The binder, an antibody Fv, covers a patch of strands, an adjoining helix and neighbouring loops on a HicA family toxin from a Spirochaetales type II toxin-antitoxin system. All structures and binding outcomes here are computed; none is measured.

Target sequence: MPSKLTKLIQKMQSQPNNISFDELCYVLEHIGCVKHATGGSHFVFKIPNASLMLSVPKHKPVKATYIRQAFKIFSLEEKLDEED

Starting design: VH: EVKLHQSGAELVNPGASVKISCKAPGYTFTDEPMEWVKQRPGHGLEWIGEINTENGETNYNEKFKDKATFTADTSSNTAYMQLSSLTSDDSAVYYCAKDDFLYWGQGTTVTVSS VL: DIELTQSPSSMYASLGERVTITCKASQDLLNLLNWFQQKPGKSPKTLIYHALWLGDGVPSRFSGSGSGQDYSLIISSLEFEDMGIYYCLQLYDPPKTFGGGTKLELK

Backbone model:
């Protein structure tokens, strides 16, 4: 059976308009991102010591554009391929 | 693409109030805060504040907290900014914006007669 | 308040030229910076959001770069329609603040 991480990445790929902020947080934090709260209306997810980061507004639900950006920035399709 | 439509130009007397409207498509009205911006020639652009169009919570730039009042009406998909106690310093073009300023209204010119 | 310093304040460039406009912030913005263009008498049009992402309907000759406190807007090959004033805007902390603008004129 696929892990929770793998299931959520699959859900993000197939249903980008149906991802909660908590689901996005789970995935990004489990691939190594640290979540930074801004003084404004955004969270920034950043891989330590790398230039890879994604900015997401604090409101819910998360718009699909940010889900698609996450796939591109963090190569989430490759994370699915790493599962044996 | 989100299109924001603002109310027309206003010519008003000092000391009066004016209410500017900004209408968004209903499918996106409550998704993102509505932002408000002031632009005067020679003074650049200034952020007035924002309103959460879903729950009505506001965040005002301290410079404008006694000048501007935001409201939102979900039944008409329209956000409003009221400017009170108008002076010549309030003569400007006012913009609404949404989705982290991806989309801007066409602007509303307010002229306070002297 | 976060200060944004744009350079240059104005410039002349030729058609087809690569144009670079910079915005320096008084603190790290974590890429929460937008670039927008404004032509005389027109409303702003966002070109780049969150430092890197192209706005809707914006030509691919526009791109953004930078991180931390130093950001750039790049026009790979200047076209006649690109004349106007370019602004940066930070979204990191309220009050949200704007750069002073860069006026781009045809040489």

Residues are numbered sequentially along each chain, not by an antibody scheme. Each trial is compared with the parent sequence, the best design up to that point.

## Trial 1: light-chain position 91

Light-chain p.Leu91Glu replaces a CDR-L3 leucine that only grazes target His42. Predicted binding is improved, and the change is kept. Glu91 packs against His42, although light-chain Trp53 loses its hydrogen bond to target Gln69. A long, polar side chain probably suits the imidazole ring better than leucine does.

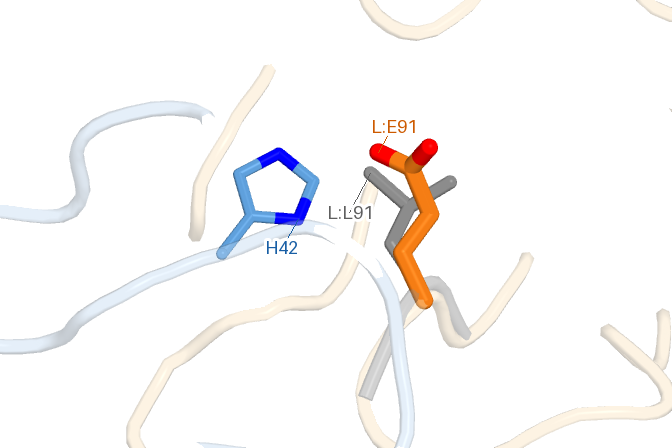
Light-chain p.Leu91Glu beside target His42, with the old side chain gray, the new one orange and the target blue. Here and below, any dashes link polar atoms that lie close in one sampled model; some don't hold up in repeat predictions, and the text doesn't count them.

## Trial 2: heavy-chain position 100

Heavy-chain p.Asp100Lys alters a CDR-H3 aspartate that packs against target His42 and hydrogen-bonds to it and to Tyr66. Predicted binding is reduced, so the parent sequence stands. Lys100 finds no stable partner, the binder shifts, and heavy-chain Asp99 loses its salt bridge to target Lys63. A long cation apparently cannot replace this short hydrogen-bond acceptor.

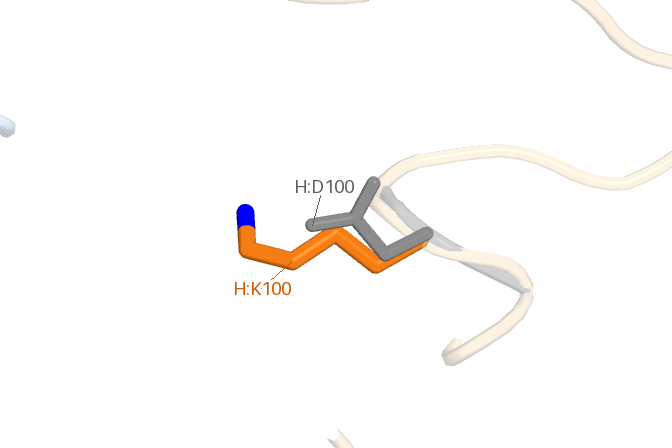
Heavy-chain p.Asp100Lys, with the parent binder superposed on the variant's pose.

## Trial 3: heavy-chain positions 99 and 100

In heavy-chain p.Asp99Gly/p.Asp100Tyr, the first change removes the salt-bridge partner of target Lys63, and the second the aspartate bonded to target His42 and Tyr66. Predicted binding is sharply reduced, and both are discarded. The variant cannot be placed reliably on the target. Losing both CDR-H3 carboxylates is a plausible cause, but their shares cannot be separated.

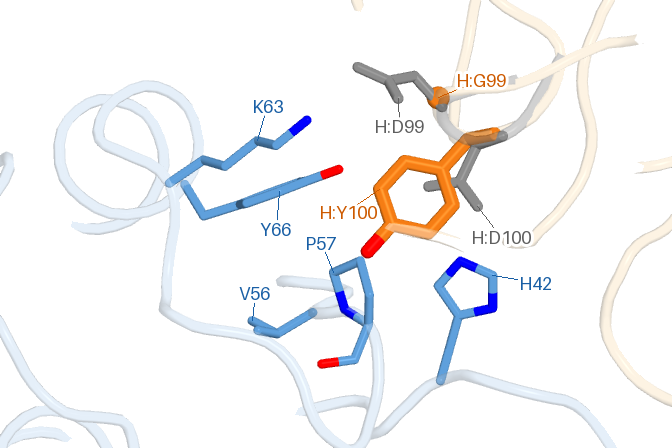
Heavy-chain p.Asp99Gly/p.Asp100Tyr laid onto the parent's pose, near target His42, Pro57, Lys63 and Tyr66.

## Trial 4: light-chain position 30

Light-chain p.Leu30Ser replaces a CDR-L1 leucine lying against target His36, Val44 and Met53. The variant becomes the parent sequence, as predicted binding is improved. Ser30 retains only the Val44 contact, and light-chain Tyr49 gains a hydrogen bond to target Thr65, while some packing elsewhere disappears. These contacts do not clearly explain the gain.

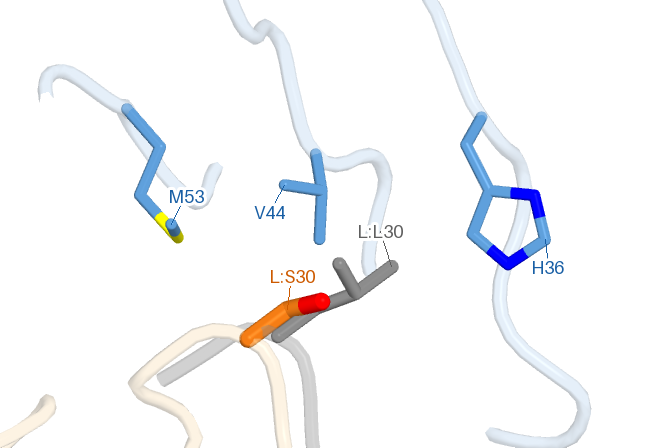
Light-chain p.Leu30Ser with target His36, Val44 and Met53.

## Trial 5: heavy-chain position 99 and light-chain position 92

Heavy-chain p.Asp99Phe/light-chain p.Tyr92Asn changes both CDR3 loops. Asp99 pairs with target Lys63, while Tyr92 hydrogen-bonds to target His36, packs against Thr38 and bonds through its backbone to Thr38 and Gly40. Predicted binding is greatly reduced, and neither change is kept. No dependable binding mode emerges. The lost salt bridge, the lost aromatic ring or both may be responsible.

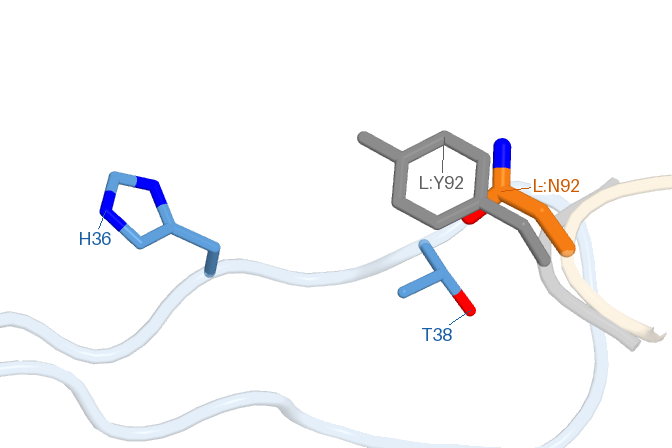
Light-chain p.Tyr92Asn with target His36 and Thr38.

## Trial 6: light-chain position 91

Light-chain p.Glu91Gly removes the side chain resting against target His42. With predicted binding strongly reduced, the glutamate stays. Gly91 makes only a glancing contact with target Gly40. It probably leaves a gap beside His42 and may loosen CDR-L3.

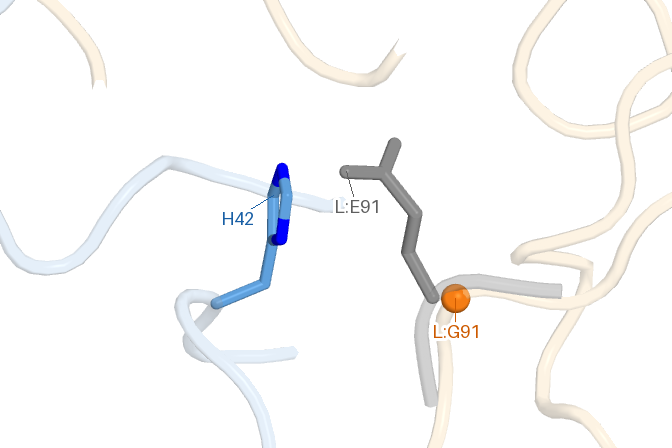
Light-chain p.Glu91Gly beside target His42.

## Trial 7: light-chain position 30

Light-chain p.Ser30Met replaces the serine that touches target Val44. Predicted binding is essentially unchanged, and the serine is retained. Met30 reaches target His36, Val44 and Lys46, with no net benefit. Because methionine matches serine, small size alone is unlikely to explain serine's advantage over leucine.

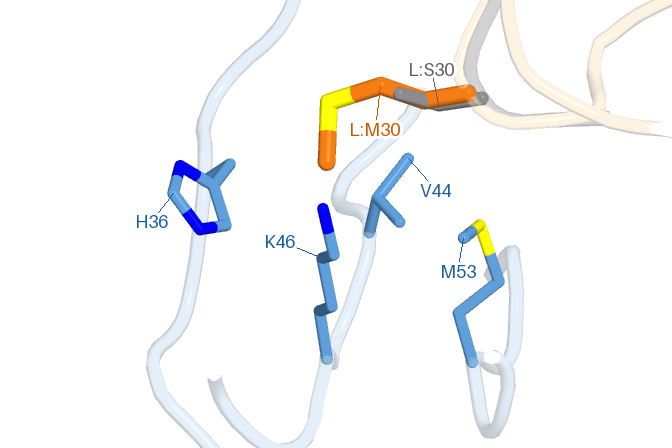
Light-chain p.Ser30Met among target His36, Val44, Lys46 and Met53.

## Trial 8: light-chain position 91

Light-chain p.Glu91Val puts a branched, nonpolar residue in place of the glutamate against target His42. The outcome is reduced predicted binding, and the change is dropped. Val91 still packs against His42 and adds a backbone hydrogen bond to it, but light-chain His50 loses contact with target Ser55. Glutamate's lead over leucine, glycine and valine suggests that its reach and polarity matter beyond simple contact.

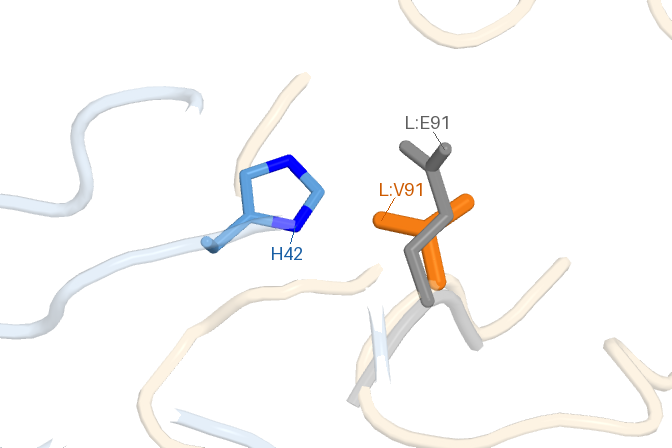
Light-chain p.Glu91Val beside target His42.

## Trial 9: heavy-chain position 32

Heavy-chain p.Glu32Asp shortens a CDR-H1 residue that touches target His59 and forms a salt bridge with Lys63. Predicted binding is about the same, so the parent sequence stands. Asp32 keeps the salt bridge but not the His59 contact, suggesting that the length of this acid matters little.

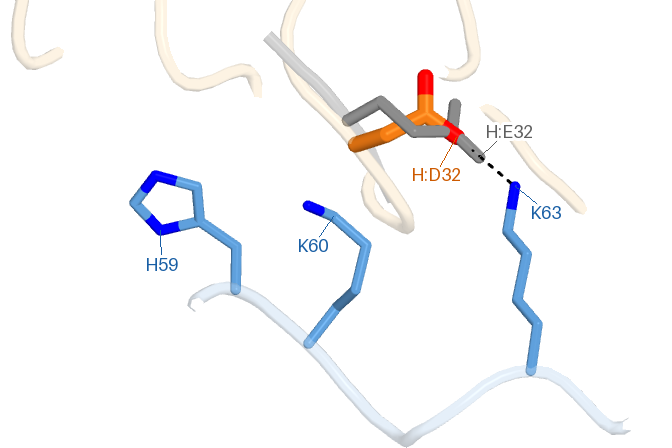
Heavy-chain p.Glu32Asp with target His59, Lys60 and Lys63.

## Trial 10: light-chain position 94

Light-chain p.Pro94Tyr replaces a CDR-L3 proline that sits against target Gly39. Predicted binding is improved, and the tyrosine is carried forward. Tyr94 forms a backbone-to-backbone hydrogen bond with Gly39 and packs over target Gly40 and Ser41, while light-chain Lys96 gains a hydrogen bond to Ser41. Tyrosine offers a backbone NH that proline lacks, and its broad ring probably fits well over this loop of small residues.

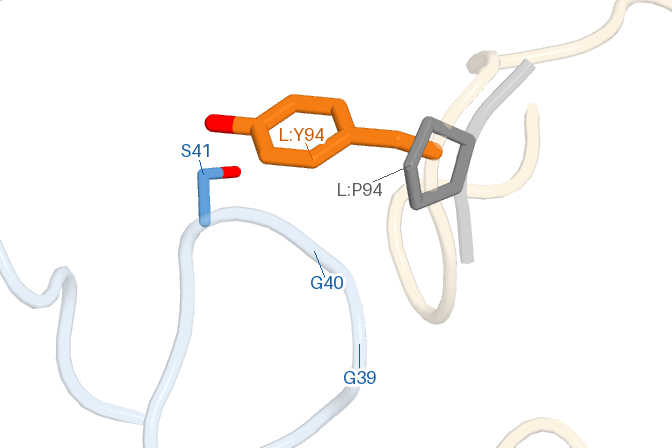
Light-chain p.Pro94Tyr with target Gly39, Gly40 and Ser41.

## Trial 11: light-chain position 31

Light-chain p.Asn31Gln lengthens a CDR-L1 residue in contact with target Met53. Predicted binding is effectively unchanged, and the change is not adopted. Gln31 makes the same contact, so either amide seems to serve.

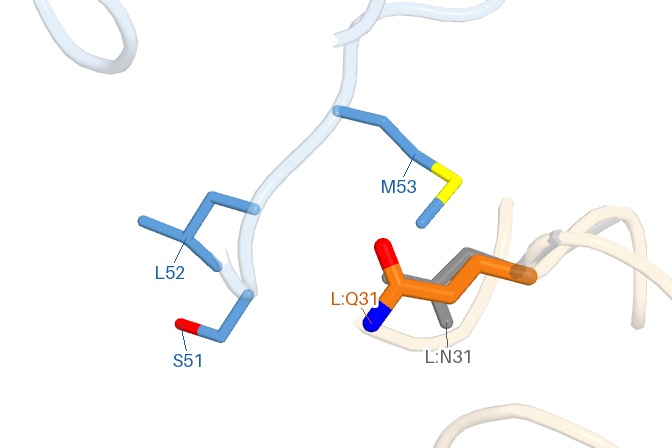
Light-chain p.Asn31Gln near target Ser51, Leu52 and Met53.

## Trial 12: heavy-chain position 33 and light-chain position 30

Heavy-chain p.Pro33Glu/light-chain p.Ser30Gly alters both CDR1 loops. Pro33 rests against target His59, and in this parent Ser30 touches target Val44 and hydrogen-bonds to Lys46. The pair is discarded because predicted binding is reduced. Glu33 only brushes His59, and Gly30 has just a faint contact with target Met53. Either loss could account for the result.

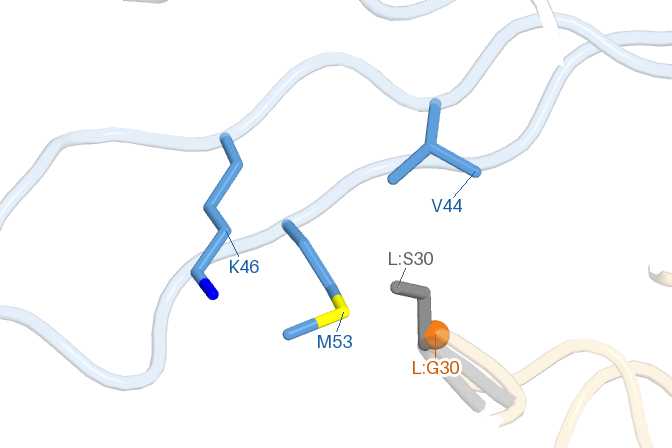
Light-chain p.Ser30Gly with target Val44, Lys46 and Met53.

## Trial 13: light-chain position 94

Light-chain p.Tyr94Ser replaces the tyrosine that covers target Gly40 and Ser41 and bonds to the Gly39 backbone. Predicted binding is reduced, and the tyrosine remains. Ser94 scarcely reaches Gly39, and light-chain Asp93 loses its hydrogen bond to that residue. Serine also has a backbone NH, so tyrosine's advantage probably depends on its large side chain.

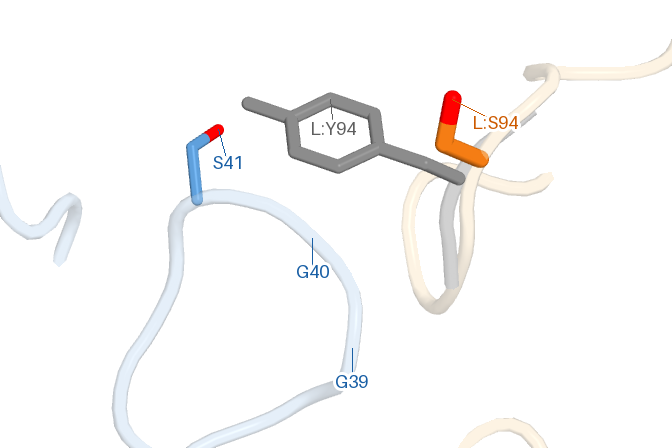
Light-chain p.Tyr94Ser with target Gly39, Gly40 and Ser41.

## Trial 14: heavy-chain positions 32 and 33

Heavy-chain p.Glu32Thr/p.Pro33Leu replaces the glutamate that packs against and forms a salt bridge with target Lys63, along with the proline against target His59. Together they leave predicted binding improved, and both enter the parent sequence. Thr32 packs against Lys63 without a salt bridge, and Leu33 against His59. CDR-H1 may fit this target loop better, but neither change can be credited alone.

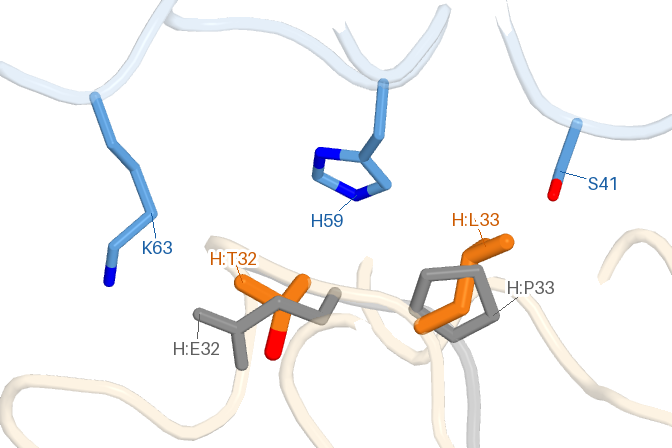
Heavy-chain p.Glu32Thr/p.Pro33Leu with target Ser41, His59 and Lys63.

## Trial 15: light-chain position 53

Light-chain p.Trp53Thr replaces the CDR-L2 tryptophan lying across Gln69, Lys72 and Ile73 of the target helix. Predicted binding is markedly reduced, and the change is rejected. Thr53 makes no lasting contact with the target. It is probably too small to cover the nonpolar surface that the indole spans.

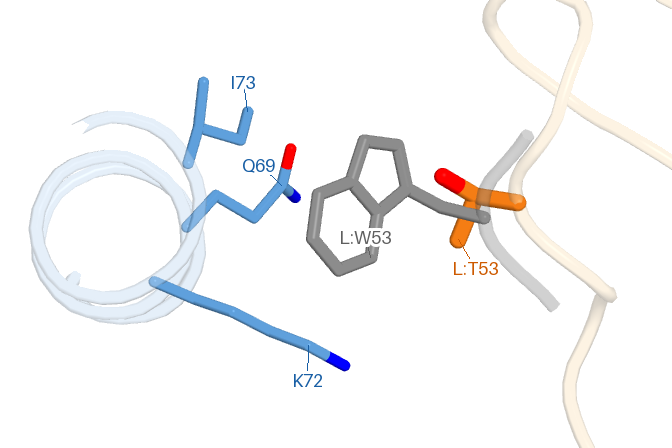
Light-chain p.Trp53Thr with target Gln69, Lys72 and Ile73.

## Trial 16: heavy-chain position 33

Heavy-chain p.Leu33Ile swaps the leucine against target His59 for its isomer. Leucine is retained, since predicted binding is reduced. Ile33 still touches His59, but heavy-chain Thr30 and Asp31 lose their backbone hydrogen bonds to it. Branching closer to the backbone may disturb the shape of CDR-H1.

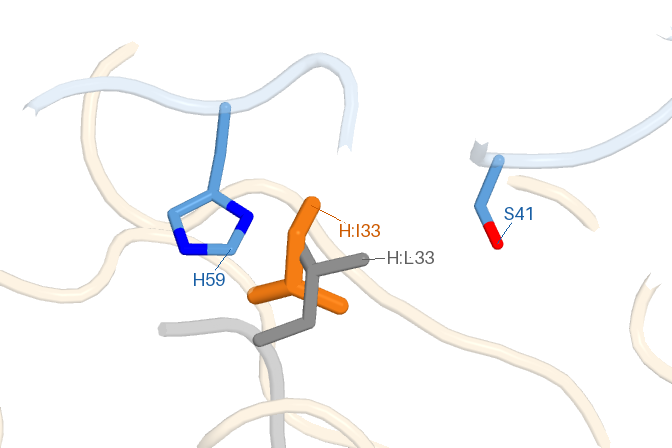
Heavy-chain p.Leu33Ile with target Ser41 and His59.

## The resulting design

The best design comes from trial 14 and carries heavy-chain p.Glu32Thr/p.Pro33Leu and light-chain p.Leu30Ser/p.Leu91Glu/p.Pro94Tyr. Its predicted binding is greatly improved over the start, and its interface is modelled with confidence.

Final design: VH: EVKLHQSGAELVNPGASVKISCKAPGYTFTDTLMEWVKQRPGHGLEWIGEINTENGETNYNEKFKDKATFTADTSSNTAYMQLSSLTSDDSAVYYCAKDDFLYWGQGTTVTVSS VL: DIELTQSPSSMYASLGERVTITCKASQDLSNLLNWFQQKPGKSPKTLIYHALWLGDGVPSRFSGSGSGQDYSLIISSLEFEDMGIYYCLQEYDYPKTFGGGTKLELK

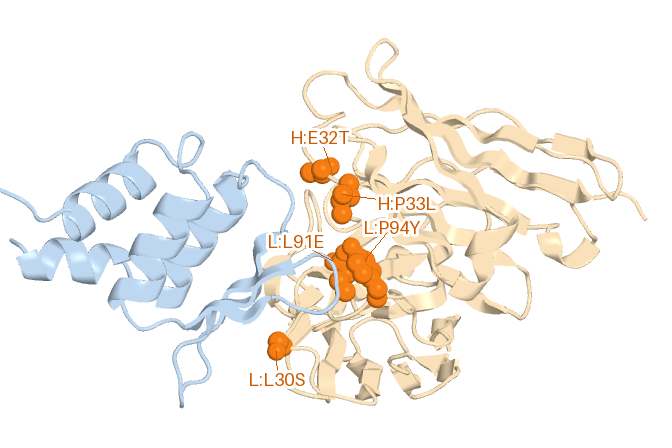
The whole final complex, with the target pale blue, the binder pale orange and side chains that differ from the start as orange spheres.

## What the target wants from a binder

The predictions favor acids around target His42, Lys63 and Tyr66: light-chain Glu91, heavy-chain Asp100 and probably heavy-chain Asp99, which is only ever changed alongside another residue. They also favor large aromatics, with light-chain Trp53 on the helix and light-chain Tyr94 over Gly40 and Ser41, next to light-chain Tyr92 on Thr38. Near target His59 and Lys63, heavy-chain Thr32 with Leu33 is preferred, and position 32 need not be acidic in that pairing. The light-chain CDR-L1 contacts are more tolerant, accepting serine or methionine at 30 and asparagine or glutamine at 31.

The predictions disfavor lysine at heavy-chain 100, isoleucine at heavy-chain 33, small side chains at light-chain 53 and 94, leucine at light-chain 30, and glycine or the tested nonpolar residues at light-chain 91.